# Shaping a minibinder against frog erythropoietin

An arginine stands at one end of a largely hydrophobic, helical site on erythropoietin isoform X1 from Neobatrachia, offering a positive charge beside a stretch rich in leucine and valine.

Target: MGRKEAPDLLILLQMLLVNVKLVTPQPMCDRRVLNNYITAATDEDNVMNVACDFPEDVILPEPSMNMEWRKLQISQQRAEVQQGITLFINTVPTVTKFLSDCHLQLSLQKFSSRAQTMKNILDRINVKADVNVSDRQGRTFAARTLKQFYAVYKNFLQGKYRAFMISACAQNR

Starting 80-residue binder: SPRATPAETRRVLRAFVAEIERSDIPGLIPFIVRYVLDRNEGMIRRSRFTPAIREQIRRMREARDAQEVIDAARALEAVL

The predicted pose of the binder on its target:
Amino acid sequence: MGRKEAPDLLILLQMLLVNVKLVTPQPMCDRRVLNNYITAATDEDNVMNVACDFPEDVILPEPSMNMEWRKLQISQQRAEVQQGITLFINTVPTVTKFLSDCHLQLSLQKFSSRAQTMKNILDRINVKADVNVSDRQGRTFAARTLKQFYAVYKNFLQGKYRAFMISACAQNR
Amino acid sequence: SPRATPAETRRVLRAFVAEIERSDIPGLIPFIVRYVLDRNEGMIRRSRFTPAIREQIRRMREARDAQEVIDAARALEAVL
């Protein structure tokens, strides 16, 4: 390493280190981040054609937005989206057990990892959840198939999750 | 000199890799890296980096996931 290039490389690496540690708002609000995760969910839904039905209903968040959703304050939207993504994550072990004979464990592990990232992004967004919104339970969807599970997740990301992120990122500019 | 020794550079580079490995938002890592590199494009262009170093910086900028960033960072360490 030459004498003149050493300070510049060290400075650049220090900037990379600091930004990975502190996670600034700009990358979280880059629409390409969310689009990557929506594309992954869409790809999984498009290729999911395994006829593996659940032995009982799996309760998921209702993905559809309506005027009631649009009227929620941003803190209430955050609480509903947080509850919804958490429900998806917490349901993965149940779905995995239901499908043990369908050899989909790797797919569900990847799903869980991606969903956990979406939850962790919410945890970092500077909008307080309304902790007293529990009496405003969001509607649910009863899924009977893995196809429905992936389709509901894709629609949830494209709808409520995305709508909240757009609002939260506009508010924090 | 301003303490930009090869040992310090390797230490910071290893810390960067370790931080990525512990990240709970690995999907954001390539976007964070690209953001930092794009913001510093002028400094990178003017610097006297070797071609081997420039190639690994390019790989970091083009990375599609956190593992590709790690791979480029480890290759960068090897060419310091």

That arginine, target R124, forms a salt bridge with binder D24, while the binder's first two helices cover the nonpolar surface. All structures and outcomes here are computed, with no affinity measurement behind them. Swaps always name binder residues and are carried forward only where stated.

## A4S and R39D

Loop residue A4 rests on target A6, P7 and L10, while R39 in helix 2 has no steady partner. Predicted binding is unchanged from the start. Neither new residue holds a contact, suggesting that the alanine's packing is dispensable.

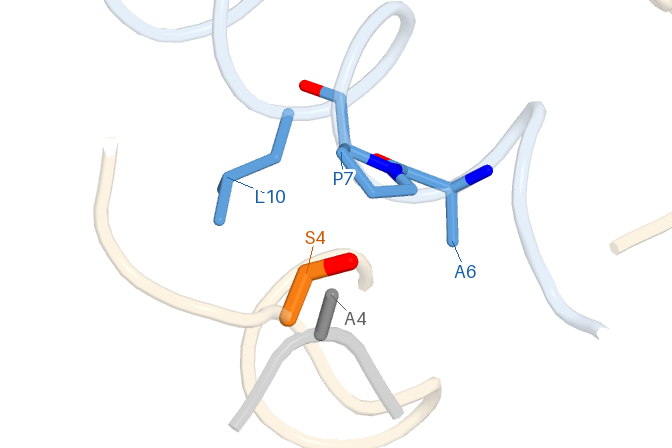
A4S beside target A6, P7 and L10, with the old side chain gray, the new one orange and target residues blue. Throughout, dashed lines are the polar contacts of just the one model drawn; the text counts only contacts that most of the models share.

## E8S and D24T

E8 in helix 1 touches target L10. Loop residue D24 pairs with target R124 and makes a backbone hydrogen bond to target N120. The modelled interaction holds level. S8 only grazes the target and T24 loses its contacts, so the salt bridge appears inessential.

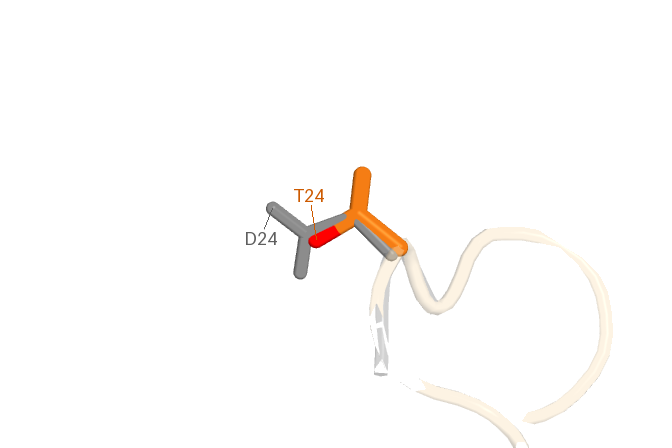
D24T, with the old binder overlaid on the new pose and no target residue near enough to draw.

## V12A and I25L

V12 in helix 1 meets target L10, L13 and Q14, and loop residue I25 meets target V23, N120 and R124. Predicted binding is improved, making this design the running best.

A12 keeps only target L13, while L25 retains its partners and adds target I121. Leucine branches farther from the backbone than isoleucine and may reach this nonpolar patch better, though either swap could be responsible.

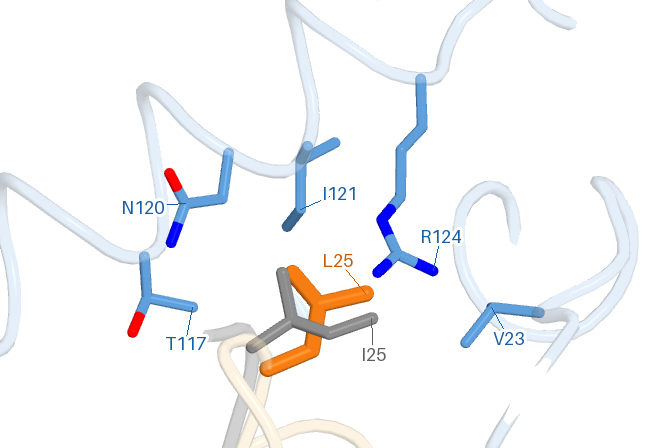
I25L among target V23, T117, N120, I121 and R124.

## E19N and D24S

E19 in helix 1 lies along target L17, V20 and K21, and D24 engages target N120 and R124. The modelled interaction gets weaker. The pose shifts, binder N19 loses target V20, and S24 moves to target R32 and N36. Since threonine was tolerated at 24, the shorter side chain at 19 may matter, but serine could also contribute.

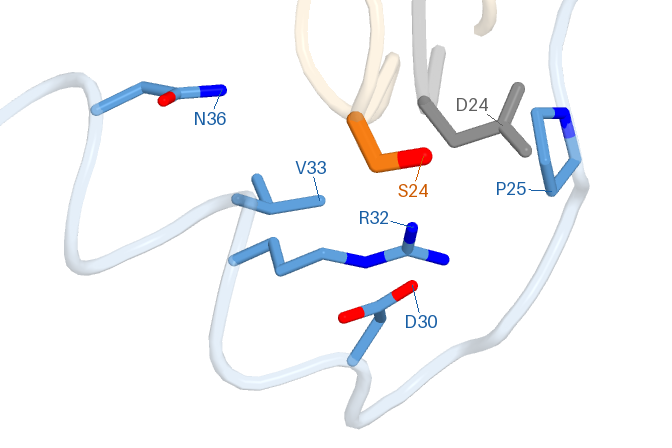
D24S near target P25, D30, R32, V33 and N36, with the old binder overlaid on the new pose.

## A4L and T9I

A4 now touches target L10, and T9 in helix 1 touches target L9. Predicted binding stays about the same. I9 adds target A6 and L10, while L4 finds no steady partner, so gains and losses may cancel.

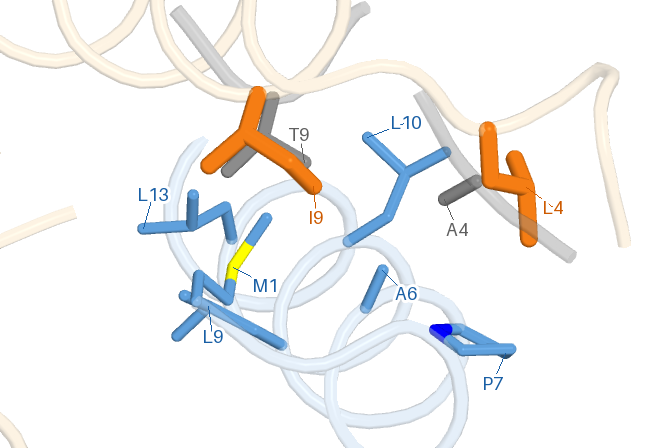
T9I and A4L near target A6, P7, L9 and L10.

## Y35R and V36A

In helix 2, Y35 lies against target Q26 and P27, and V36 against target M15, L16 and N19. This pair reduces predicted binding. R35 merely brushes the tyrosine's partners, and A36 keeps only target N19. Both swaps remove nonpolar packing, a plausible cause of the decline.

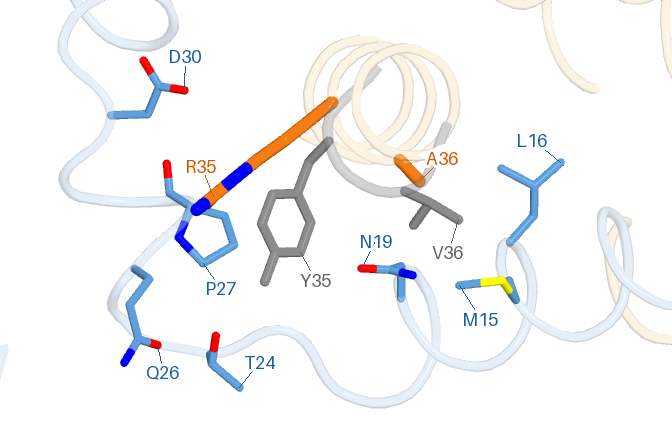
V36A and Y35R near target M15, L16, N19, Q26 and P27.

## I32L

I32 in helix 2 nestles among target N19, V20, V23 and P27. With this swap alone, the modelled interaction weakens. L32 retains only target V23 and P27. The two side chains are equal in size, so the site seems to favor isoleucine's shape.

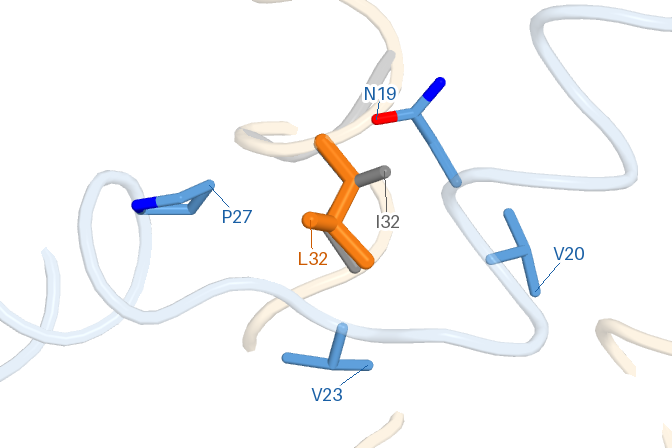
I32L among target N19, V20, V23 and P27.

## I20Y and Y35N

I20 in helix 1 contacts target V20, while Y35 covers target Q26 and P27. Predicted binding is greatly reduced. Y20 only skims target S113, and N35 has no steady contact. A bulky ring may fit poorly at 20, while asparagine gives up the packing of an aromatic ring on proline. The two effects cannot be separated.

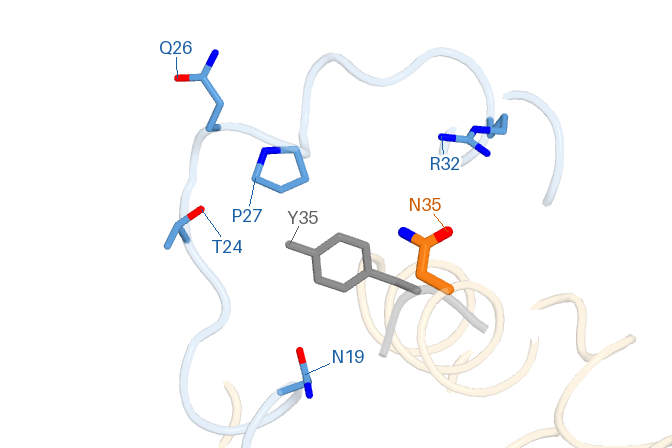
Y35N near target N19, T24, Q26, P27 and R32.

## G27M and F31E

In helix 2, G27 scarcely reaches target Y37, and F31 rests on target D30, R32 and V33. The result is a weaker modelled interaction. In a shifted pose, M27 meets target T117 and E31 just grazes target N36. Trading an aromatic face for a carboxylate may cost more than the methionine supplies.

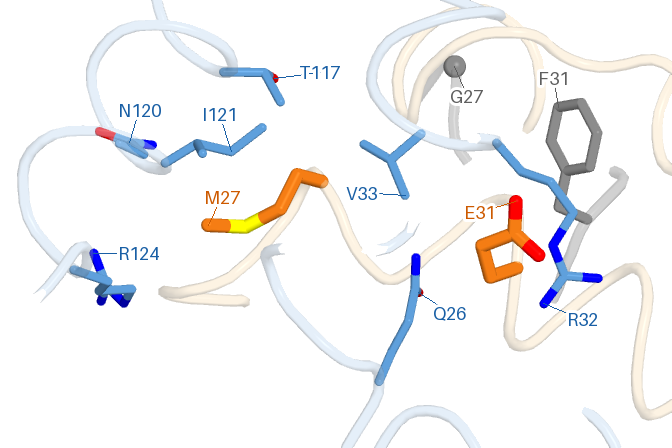
F31E and G27M near target R32, V33, T117 and N120.

## L25P and V36A

L25 sits against target V23, N120, I121 and R124, and V36 against target M15, L16 and N19. Predicted binding falls sharply. P25 disengages, neighboring D24 loses its backbone hydrogen bond, and A36 again keeps only target N19. Proline probably distorts the loop, though V36A also features in an earlier weakened design.

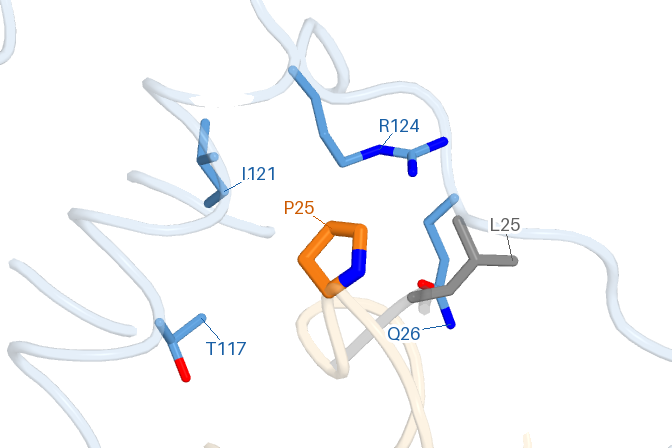
L25P near target Q26, T117, I121 and R124, with the old binder overlaid on the new pose.

## R48Q and F49Q

In the loop after helix 2, R48 touches target R3, and F49 touches target E5, D8 and L9. There is no clear change in predicted binding. Q48 makes no steady contact and Q49 keeps only target L9, suggesting a tolerant edge of the interface.

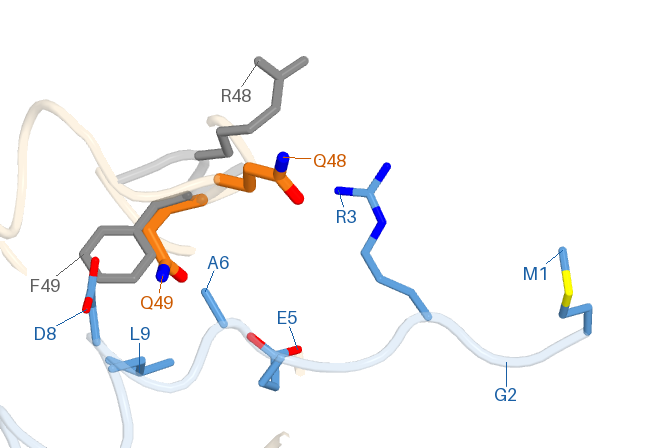
F49Q and R48Q near target R3, E5, D8 and L9.

## F31K and L37V

F31 leans on target D30, R32 and V33, and L37, farther along helix 2, on target L12. The modelled interaction becomes much weaker. Neither replacement holds a contact, and the pose shifts. Lysine may be unwelcome near the positive target R32, and valine may be too short to reach target L12.

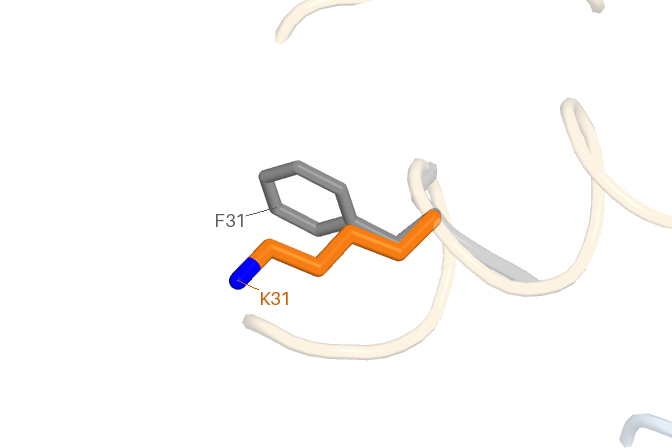
F31K, with the old binder overlaid on the new pose and no target residue close enough to show.

## L13R and S47A

Binder L13 in helix 1 meets the target's own L13, and loop residue S47 hydrogen-bonds to target D8. The modelled interaction gets stronger, and both swaps join the running best.

R13 hardly touches the target, and A47 rests on target D8 without the hydrogen bond. Elsewhere, binder I57 gains target L12 and binder L76 loses target L9. These contacts do not readily explain the gain.

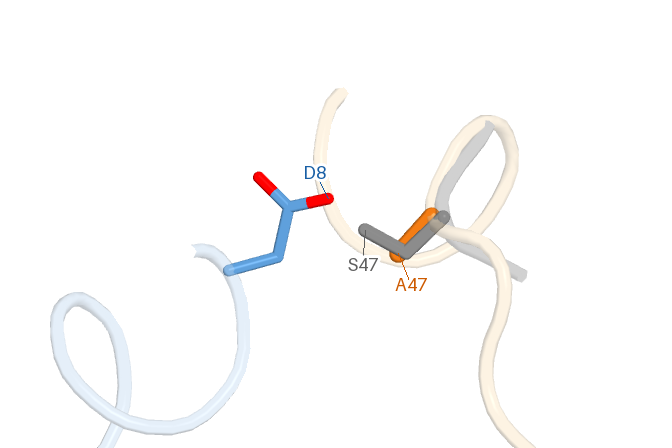
S47A beside target D8.

## V36Y and M60W

V36 contacts target M15, L16 and N19, while M60 in helix 3 just reaches target L16. Predicted binding is reduced. Y36 hydrogen-bonds to target N19 and T24, and W60 meets target L13 and L16, but binder I20 and D24 lose contacts. The larger rings may win local contacts at the expense of the overall fit.

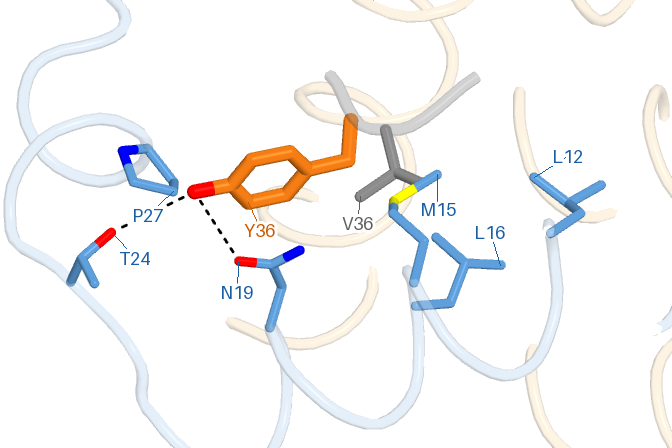
V36Y among target M15, L16, N19, T24 and P27.

## E8F

E8 now makes only glancing contact with target L10. The swap leaves predicted binding unchanged. F8 does settle against that leucine, but extra nonpolar contact at this edge apparently adds little.

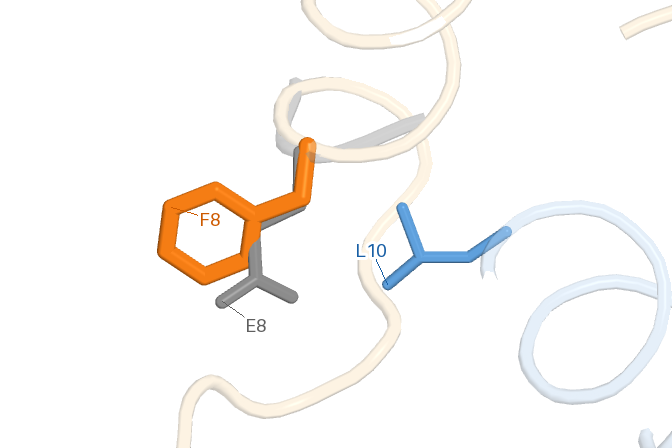
E8F beside target L10.

## I53V

I53 in helix 3 touches target L9. The modelled interaction is about as strong as before. V53 keeps the contact, so the extra carbon seems unnecessary.

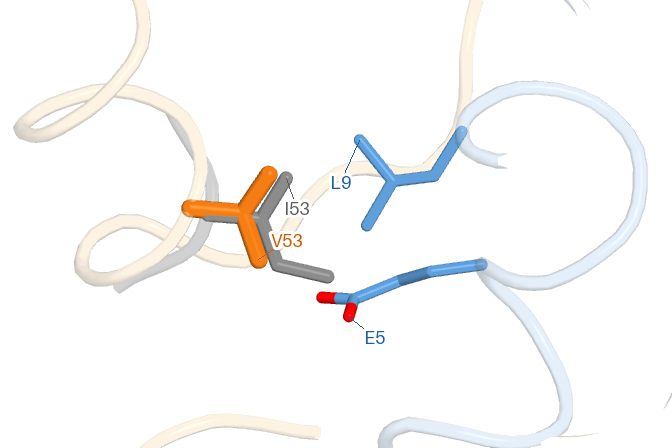
I53V near target E5 and L9.

## G27L

G27, with no side chain, lies at the fringe of target Y37. Predicted binding improves, and this design becomes the running best.

L27 reaches target A40, A41, R114 and T117, while binder L25 and L28 exchange some partners. Leucine probably fills space between two target helices, and it may also steady the binder's helix better than glycine. Methionine might have offered something similar, but it was tried only alongside F31E.

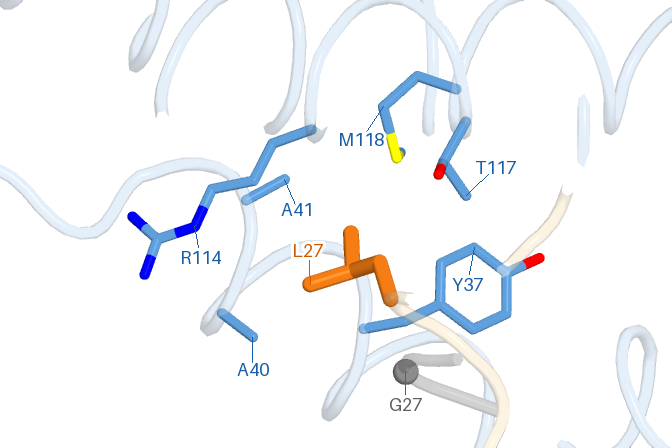
G27L among target Y37, A40, A41, R114, T117 and M118.

## What the target favors

The best design overall carries V12A, L13R, I25L, G27L and S47A. Its predicted binding is greatly improved over the start, and its interface is modelled with confidence.

Final sequence: SPRATPAETRRARRAFVAEIERSDLPLLIPFIVRYVLDRNEGMIRRARFTPAIREQIRRMREARDAQEVIDAARALEAVL

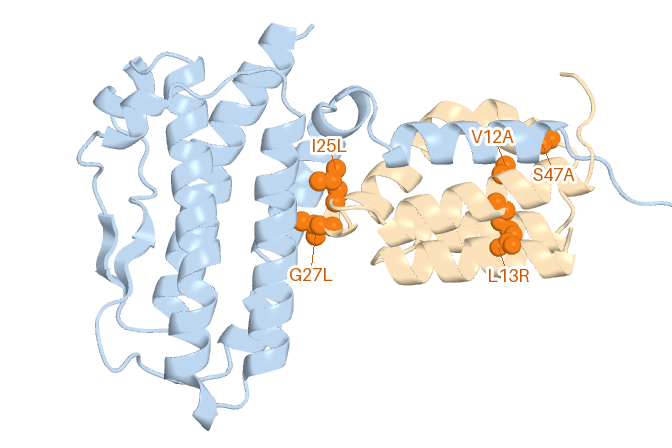
The final complex, with the target pale blue, the binder pale orange and side chains that differ from the start as orange spheres.

The predictions favor a closely fitted hydrophobic face on binder helix 2 and the loop before it. Single swaps give the clearest support, for leucine over glycine at 27 and isoleucine over leucine at 32. Paired swaps suggest leucine at 25, aromatic rings at 31 and 35, valine at 36 and leucine at 37. In helix 1, the unvaried F16 covers target L16 and V20, and E19 seems worth keeping.

Binder positions 4, 8, 9, 48, 49 and 53 tolerate the swaps tried, and neither the salt bridge to target R124 nor the hydrogen bond to target D8 appears essential. On the evidence of paired swaps, the predictions disfavor proline at 25, charge at 31, arginine or asparagine at 35, tyrosine at 20, and either shrinking or enlarging the valine at 36.